Designing an antibody Fv against an actinomycete pectate lyase domain

The surface this antibody covers is mostly loops, with a few strand residues among them. It offers small polar side chains and glycines, some tyrosines, and a mixture of charges. It belongs to a pectate lyase domain-containing protein from Actinomycetes.

Target sequence: MDDQRHRAHLTIHHNWLYRNNSRNPSTGNVANAHLYNNYLQSITGYGNYARGATKMVLENSYFDGVKDPYYRDDAAQLRESGSIVVNSTGQRETGGSAFDPRSFYAYTLDPAADVPNLVRTYSGPQANIGR

Starting antibody: VH: EVKLQESGPSLVKPSQTLSLTCSVTGDTSGVDWLSWIRQFPGNRLEYMGFVSYSGITYYNPSLKSRISITRDTSKNQYYLDLNSVTTEDTAVYYCANNELEYWGQGTTVTVSS VL: DIELTQSPATLSVTPGNSVSISCRASQSISDDRITRQSFWYQQKSHESPRLLIKYRKKLESGIPSRFSGSGSGTDFTLSINSVETEDLAVYFCQQDYEDDVTFGGGTKLEIK

Modelled complex:
């Protein structure tokens, strides 16, 4: 059965997190978490939190007005590159090499600067904007 | 070097509104979100709330009907209004950045007839 | 609201000895989410609080290494190794779980 390996990897990209005070889906029950090209906006809880022993790779995301954009538990790993953080406060803790997502699949990174516009275009409630 | 300084009246009568200003000077890059905290006689500290860079606020539920925290982006000033004060609001009032790393010197406010 | 119970209320110590101050949160959580967001402050007479320890165990810049923080679950501790006379102060714990910011009642450290 693939139950442990199926739950072992989480990939989230081009997602819009707005006014969300809830915990990120990257919990200690996830072995590998790959988060890229996400738009996190106006968050008073935390952005991306690597819990337990999770290995998190965070790439090219846009954080605007986030109270703890990203951080990790002591046993977790979090590698960040290419992200933009503005108007934010609190933690940006990284540590460890985490993993290489390209060992699992191919993917394309958009520049972080483009993420707010791209994500608003793809997000569901925004589908009727500009019609 | 960031510097935070509280100002306002030291004496306020019961039922009035307490209005304080926090002025932020120096290297302001670390003070995008600003908090207010008060300290009662006997040393107890109470977190009052914050205002974010964009004006989004959080207020301590115990104060939420009486408190307003605002900012003036053109002046690097932050404001605390506390309505309908009583003698129980007598305290030293502090402003600080959201991580509570940089604090003002505090201003003592007495609520008395 | 998460209440913090800080103990003891008063400590009296001879310089050179070590002390610990404990803080317990009223809400029970099975992991370290509360203690991961915990902080310690020193307040000397007529001064503003001074941050010592952030995020449970991280020493604030400029704070002597004789100060340290630890904890797990809902319990966290400030330790002062080899207390010095300048450490005369009131010490406060604080937590910031999901913007529910609360402080402990304080511990007065007296020097013998």
């Amino acid at each position: 059965m693939d139950d442990q390996r199926h739950r072992a990897h989480l990939t989230i990209h081009h997602n819009w997190l707005y006014r969300n005070n809830s915990r990120n889906p990257s919990t200690g029950n996830v072995a590998n978490a790959h988060l890229y090209n996400n738009y996190l906006q106006s968050i008073t809880g935390y952005g991306n939190y690597a819990r337990g022993a999770t290995k998190m790779v965070l790439e090219n995301s846009y954080f605007d007005g986030v109270k703890d954009p990203y951080y990790r538990d002591d046993a977790a790993q979090l590698r960040e590159s290419g992200s933009i953080v503005v108007n934010s406060t609190g933690q940006r803790e990284t540590g460890g090499s985490a993993f290489d997502p390209r060992s699992f699949y191919a993917y394309t990174l958009d520049p972080a600067a483009d993420v707010p516009n791209l994500v608003r275009t793809y997000s569901g409630p925004q589908a009727n904007i500009g019609r | 070097e960031v510097k935070l300084q509280e100002s306002g009246p030291s004496l306020v009568k019961p039922s009035q509104t307490l209005s304080l200003t926090c002025s932020v000077t120096g290297d302001t890059s670390g003070v995008d979100w600003l908090s207010w905290i008060r300290q009662f006689p006997g040393n107890r500290l109470e977190y009052m709330g914050f205002v974010s860079y964009s004006g989004i606020t959080y207020y301590n539920p115990s104060l939420k009907s009486r408190i307003s925290i605002t900012r003036d982006t053109s002046k690097n000033q932050y404001y605390l209004d506390l309505n309908s004060v009583t003698t129980e609001d007598t305290a030293v009032y502090y402003c600080a950045n959201n991580e509570l790393e940089y604090w003002g010197q505090g201003t003592t406010v007495t609520v008395s007839s | 609201d998460i209440e913090l119970t800080q103990s003891p209320a008063t400590l009296s110590v001879t310089p050179g000895n070590s002390v610990s101050i404990s803080c317990r949160a009223s809400q029970s959580i099975s992991d370290d989410r509360i203690t991961r967001q915990s902080f310690w402050y020193q307040q000397k007479s007529h001064e503003s609080p001074r941050l010592l320890i952030k995020y449970r165990k991280k020493l604030e810049s400029g704070i002597p290494s004789r100060f340290s923080g630890s904890g797990s679950g809902t319990d966290f501790t400030l330790s002062i190794n080899s207390v010095e006379t300048e450490d005369l102060a009131v010490y406060f714990c604080q937590q910031d779980y999901e913007d529910d910011v609360t402080f402990g009642g304080g511990t007065k450290l007296e020097i013998k």

All structures and binding changes here come from prediction, with nothing measured in the lab. Numbering runs sequentially along each chain. Antibody residues are marked VH or VL, and unmarked residues belong to the target. Each round modifies the current lead, initially the starting antibody, and is compared with it.

What happens with VL Asp31Gln + Arg33Glu + Arg36Tyr? In this CDR-L1 loop, VL Asp31 forms a salt bridge with Arg51, and VL Arg33 rests against that same arginine. VL Arg36 touches Tyr71, hydrogen-bonds to Gln91 and the Arg72 backbone, and pairs with Glu93. The result is a large predicted loss. No reliable pose emerges, but giving up the charge pairs is a plausible cause.

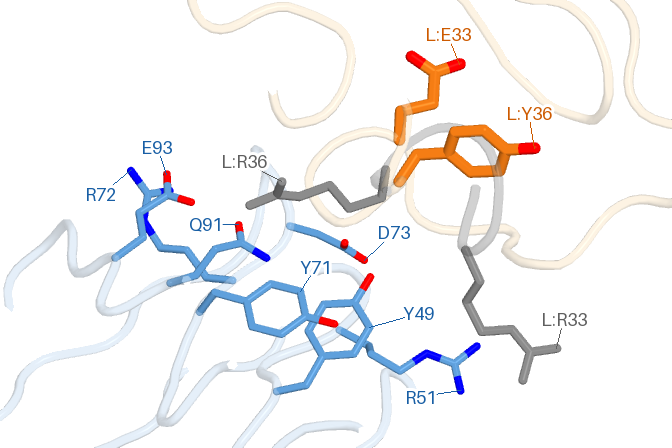
VL Arg36Tyr and Arg33Glu are laid onto the earlier pose near Arg51, Tyr71 and Glu93, with old side chains gray, new ones orange and target residues blue. In every panel, a dashed line is a polar contact in that particular model; a bond that most other predictions lack is treated as absent in the text.

How does VH Phe50Tyr + Tyr53Ile with VL Gln37Leu fare? VH Phe50 lies against Thr44, VH Tyr53 hydrogen-bonds to Asp64 and covers Gly65 and Asn87, and VL Gln37 hydrogen-bonds to Tyr71. Again the predicted loss is large. The placement is uncertain, though isoleucine and leucine side chains cannot supply the old hydrogen bonds.

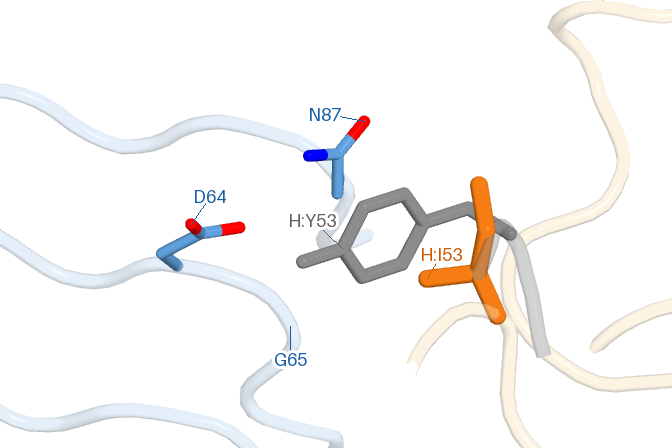
VH Tyr53Ile is shown with Asp64, Gly65 and Asn87.

What about VH Ile56Leu with VL Arg36Tyr + Asp99Pro? VH Ile56 grazes Arg19 and Ser42, VL Arg36 pairs with Glu93, and VL Asp99 engages Thr44 and Lys67. A large predicted loss follows, with no trustworthy pose. Tyrosine at VL 36 recurs from the first round, making it a suspect, although proline also removes a salt bridge.

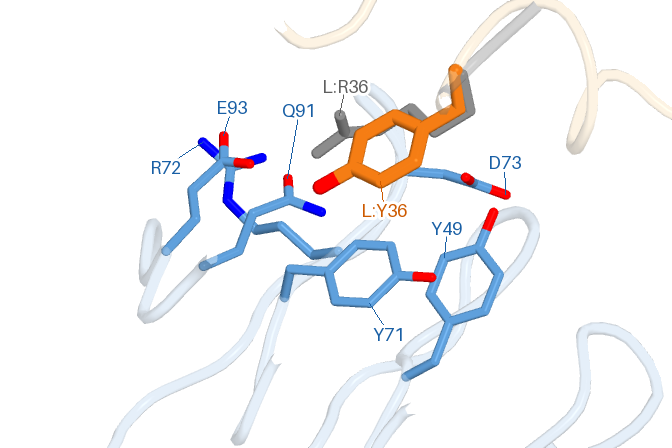
VL Arg36Tyr is laid onto the earlier pose beside Tyr71, Arg72, Gln91 and Glu93.

Where does VH Glu99Asn with VL Tyr97Lys + Glu98Met take us? VH Glu99, in CDR-H3, hydrogen-bonds to Thr89 and the Gly90 backbone, while neither CDR-L3 residue has a steady contact. This is a predicted loss. VH Asn99 only brushes Lys67 and Gly90, VL Met98 grazes Arg23, and VL Lys97 stays unengaged. The shorter asparagine may not reach the old partners, and hydrogen bonds gained elsewhere to Thr89 apparently fail to compensate.

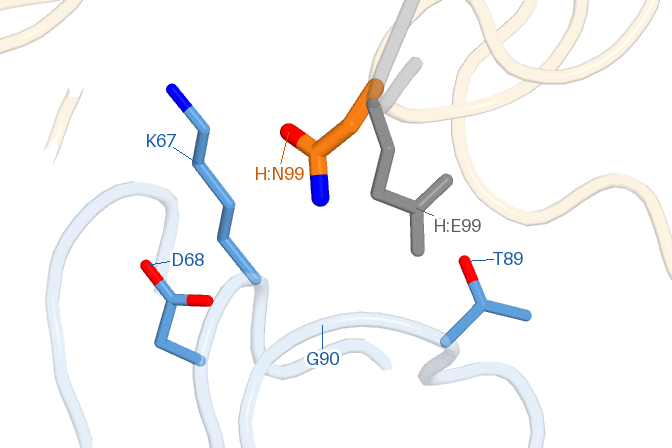
VH Glu99Asn is shown with Lys67, Thr89 and Gly90.

What does VL Asp32Glu + Arg36Lys do? VL Asp32 has no stable partner, while VL Arg36 sits among Tyr71, Arg72, Gln91 and Glu93. The pair brings a predicted gain and becomes the current lead. VL Lys36 keeps most of those contacts and adds a salt bridge to Asp74. VL Glu32 reaches Asp73 and Asp74, hydrogen-bonding to the latter's backbone. The lysine may offset that crowding of negative charge, but either substitution could be responsible.

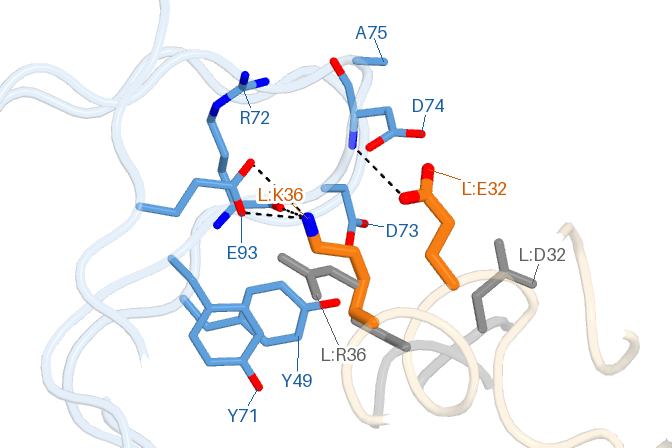
VL Arg36Lys and Asp32Glu are shown with Tyr71, Asp73, Asp74 and Glu93.

How about VH Tyr53Thr + Ile56Tyr with VL Tyr55His? VH Tyr53 now rests on Asn87, VH Ile56 on Arg19 and Ser42, and VL Tyr55 on Gln91. We get a large predicted loss. Without a dependable pose the reason is open, though threonine offers much less packing surface than a ring.

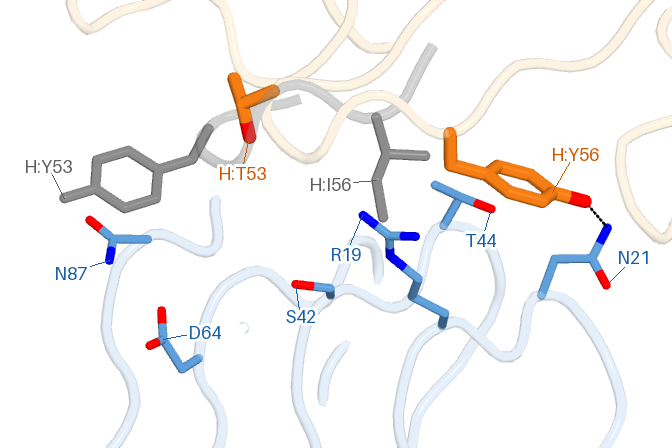
VH Ile56Tyr and Tyr53Thr are shown with Arg19, Ser42, Asp64 and Asn87.

What follows from VH Phe50Leu with VL Glu32Arg + Asp99Gln? The old residues touch Thr44, the Asp73 and Asp74 pair, and Lys67, respectively. The answer is a predicted loss. VH Leu50 loses steady contact, and VL Gln99 touches Thr44 but lets go of Lys67. Arginine might seem suited to neighboring aspartates, yet VL Arg32 merely skims Tyr49. Losing these contacts probably accounts for the decline.

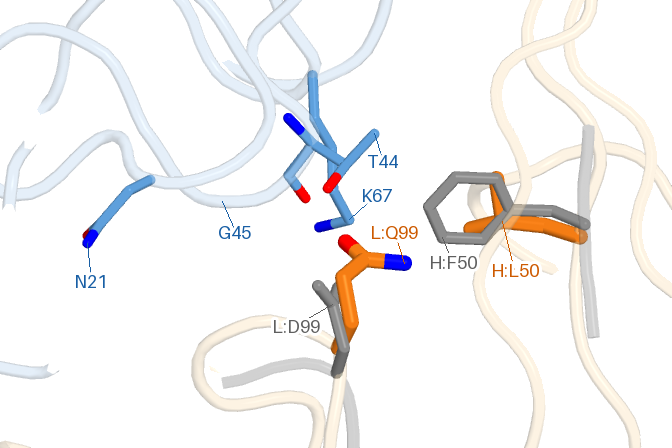
VL Asp99Gln and VH Phe50Leu are shown with Thr44 and Lys67.

And VH Asp32Asn with VL Gln37Lys + Asp99Asn? VH Asp32 lacks a steady contact, VL Gln37 hydrogen-bonds to Asp68 and Tyr71, and VL Asp99 pairs with Lys67. Together they give a predicted gain and are carried forward. VH Asn32 settles against Asn87 and Ser88, bonding to the Ser88 backbone. VL Lys37 forms a salt bridge with Asp68, despite nearby Lys67, and VL Asn99 hydrogen-bonds to Lys67 and the Thr44 backbone. Asparagine both donates and accepts hydrogen bonds, which may suit these exposed loops.

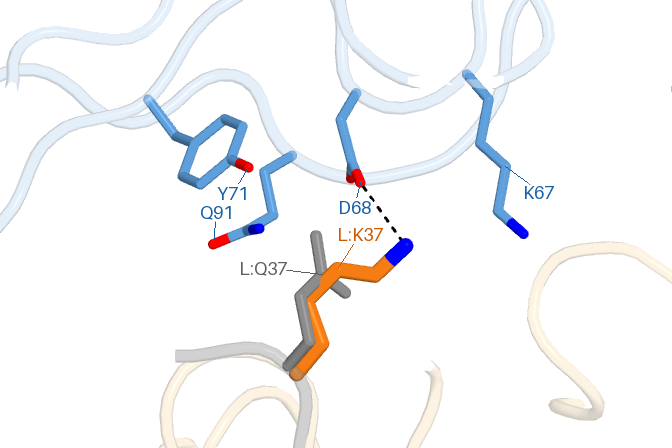
VL Gln37Lys is shown with Lys67, Asp68, Tyr71 and Gln91.

What comes of VH Ile56Tyr with VL Asp96Asn? VH Ile56 lies against Arg19, Ser42 and Thr44, and VL Asp96 forms a salt bridge with Lys67. Predicted binding is essentially unchanged, so the current lead stays. VH Tyr56 keeps only Thr44 and VL Asn96 disengages, while VH Tyr53 regains Asp64 and Gly65. Such shifts may cancel out, and this salt bridge appears dispensable here.

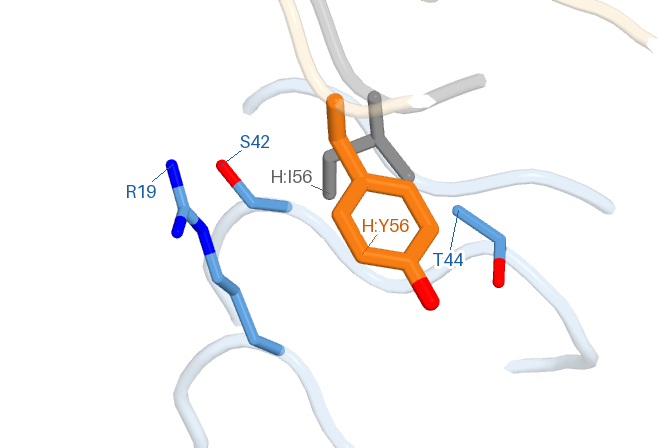
VH Ile56Tyr is shown with Arg19, Ser42 and Thr44.

How does the complex respond to VH Tyr53Arg with VL Arg33Lys + Tyr55Ser? VH Tyr53 touches Asn87, VL Arg33 lies on Tyr49 near Arg51, and VL Tyr55 covers Gly90 and Gln91. The predicted loss is large. VH Arg53 hydrogen-bonds to Asn87, and VL Lys33 meets Tyr46, Tyr49 and the like-charged Arg23. VL Ser55 hardly reaches Gln91, so lost packing may contribute, though the contacts do not fully explain so large a drop.

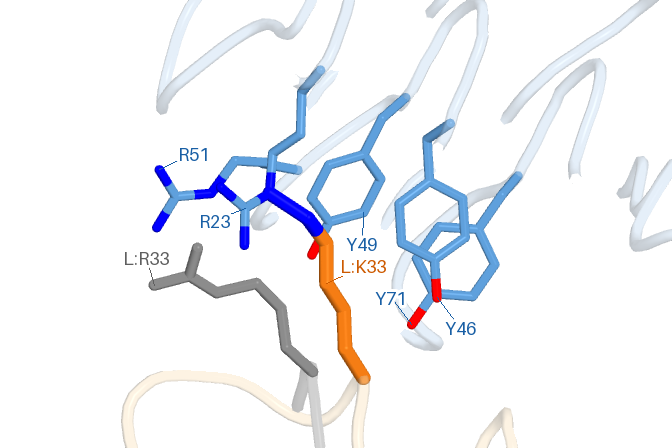
VL Arg33Lys is shown with Arg23, Tyr46, Tyr49 and Arg51.

What if we make VL Arg33Trp + Tyr55His, replacing the same residues beside Tyr49 and Gln91? There is no appreciable predicted change, and neither is kept. VL Trp33 lies against Tyr46 and Arg51, while VL His55 preserves the packing on Gly90 and Gln91. Both VL Tyr55His and VH Ile56Tyr now appear tolerated, which points toward VH Tyr53Thr in the sixth round, although the current lead has changed since then.

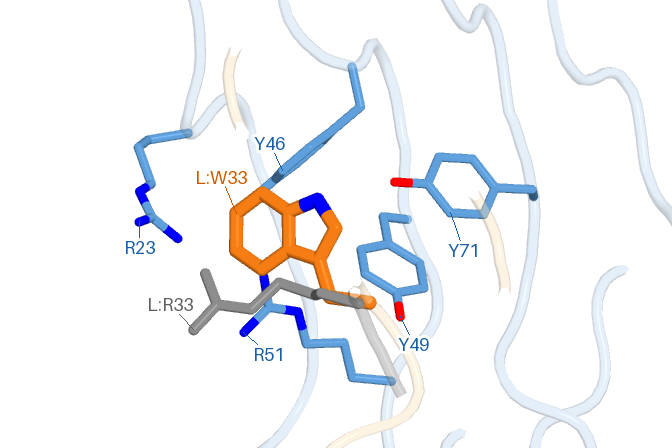
VL Arg33Trp is shown with Tyr46, Tyr49 and Arg51.

What is the effect of VH Trp33Phe + Ser54Tyr with VL Tyr55Arg? VH Trp33 contacts Thr44, Lys67 and Thr89, VH Ser54 hydrogen-bonds to Ser42, and VL Tyr55 covers Gly90 and Gln91. A predicted gain makes this the current lead. VH Phe33 fits against Gly65, Val66, Lys67 and Thr89, and VL Arg55 retains Gln91. VH Tyr54 lies over Asp64 and Gly65, hydrogen-bonding to Asp64 and Asn87. Glycine leaves room for rings to approach the backbone, which may explain the benefit, but no substitution is isolated.

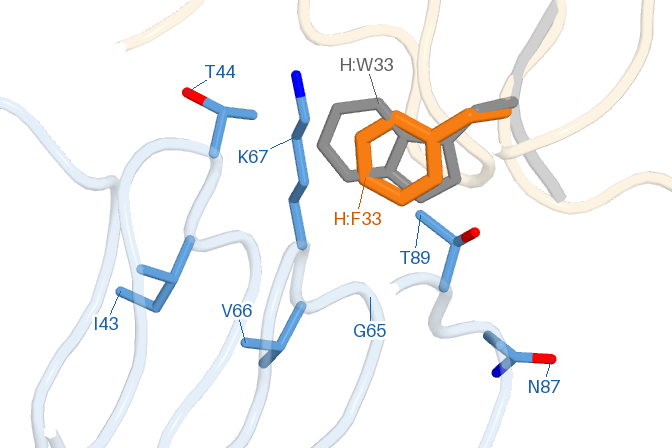
VH Trp33Phe is shown with Thr44, Gly65, Val66, Lys67 and Thr89.

How does VH Glu99Pro with VL Arg55Tyr + Arg56Gly compare? VH Glu99 rests on Gly90 near Asp68, VL Arg55 touches Gln91, and VL Arg56 pairs with Asp74. The variant shows a predicted loss. VL Tyr55 still meets Gln91, but VH Pro99 makes only glancing contact and VL Gly56 has no side chain to offer. The missing Asp74 salt bridge is a likely contributor.

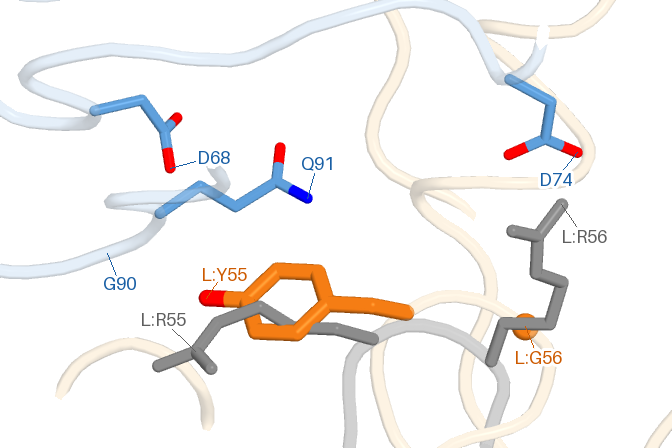
VL Arg55Tyr and Arg56Gly are shown with Asp74, Gly90 and Gln91.

What should we expect from VH Phe33Tyr + Asn98Ser with VL Glu32Asn? VH Phe33 spans Gly65 to Lys67 and Thr89, VH Asn98 touches Thr89, and VL Glu32 engages Asp73 and the Asp74 backbone. Here comes a large predicted loss. VH Ser98 hydrogen-bonds to Thr89, but VH Tyr33 retains only Lys67 and VL Asn32 loses its hold. The added hydroxyl may fit poorly where phenylalanine sits, and asparagine, like the original aspartate, may be too short at VL 32.

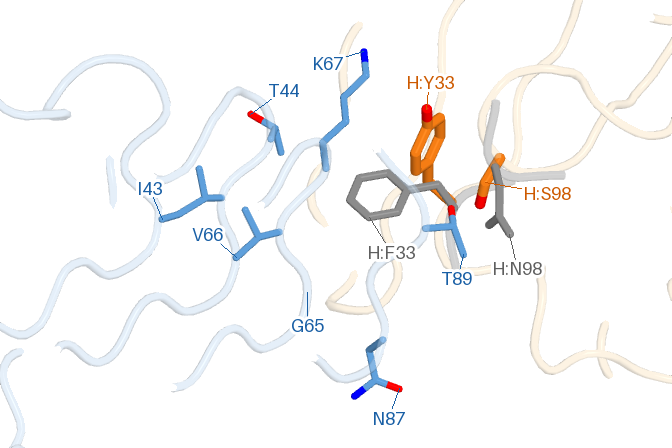
VH Phe33Tyr and Asn98Ser are shown with Gly65, Val66, Lys67 and Thr89.

What happens with VH Tyr54Phe + Glu99Arg and VL Glu98Asp? VH Tyr54 hydrogen-bonds to Asp64 and Asn87, VH Glu99 touches Gly90, and VL Glu98 has no regular partner. The outcome is a large predicted loss, with no reliable placement. Removing the tyrosine hydroxyl could matter, as could the bulk and reversed charge at VH 99.

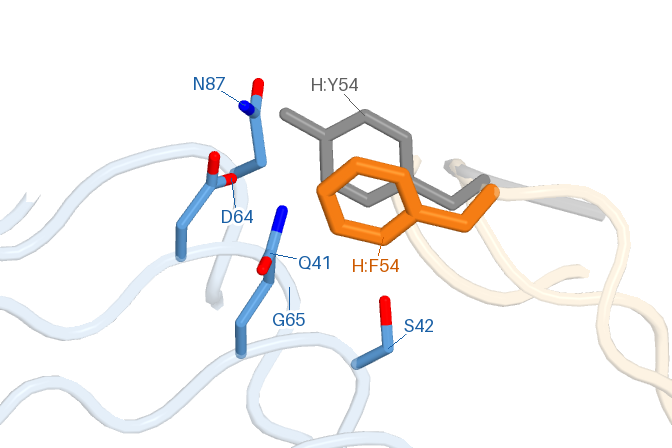
VH Tyr54Phe is shown with Asp64, Gly65 and Asn87.

The best design comes from the twelfth round, with a confidently modelled interface and a large predicted gain over the start. It carries VH Asp32Asn + Trp33Phe + Ser54Tyr and VL Asp32Glu + Arg36Lys + Gln37Lys + Tyr55Arg + Asp99Asn.

Final antibody: VH: EVKLQESGPSLVKPSQTLSLTCSVTGDTSGVNFLSWIRQFPGNRLEYMGFVSYYGITYYNPSLKSRISITRDTSKNQYYLDLNSVTTEDTAVYYCANNELEYWGQGTTVTVSS VL: DIELTQSPATLSVTPGNSVSISCRASQSISDERITKKSFWYQQKSHESPRLLIKRRKKLESGIPSRFSGSGSGTDFTLSINSVETEDLAVYFCQQDYENDVTFGGGTKLEIK

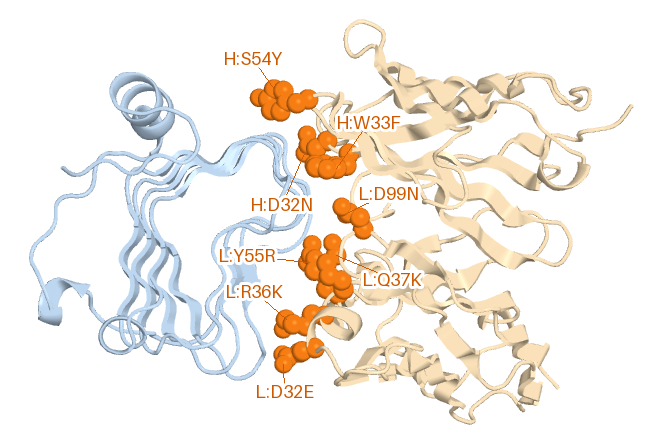
The final complex shows the target in pale blue, the antibody in pale orange, and side chains that differ from the start as orange spheres.

What does this target want from a binder? Because substitutions come in groups, the lessons are inferences. The predictions favor aromatic side chains around Thr44, Asp64 to Lys67, and Asn87: phenylalanine at VH 33 and 50, and tyrosine at VH 53 and 54. They favor positive charges at VL 36, 37 and 56, facing Asp68, Asp74 and Glu93. Backbone hydrogen bonds come from asparagine at VH 32 and VL 99 and from glutamate at VL 32, despite its acidic neighbors. VL 55 seems to need enough bulk to reach Gln91, while VH 56, VL 33 and VL 96 look more forgiving.

The predictions argue against tyrosine at VL 36 or VH 33, removing the ring at VH 53, stripping the side chain from VL 56, and replacing glutamate at VH 99 or VL 32 on the strength of nearby like charges alone.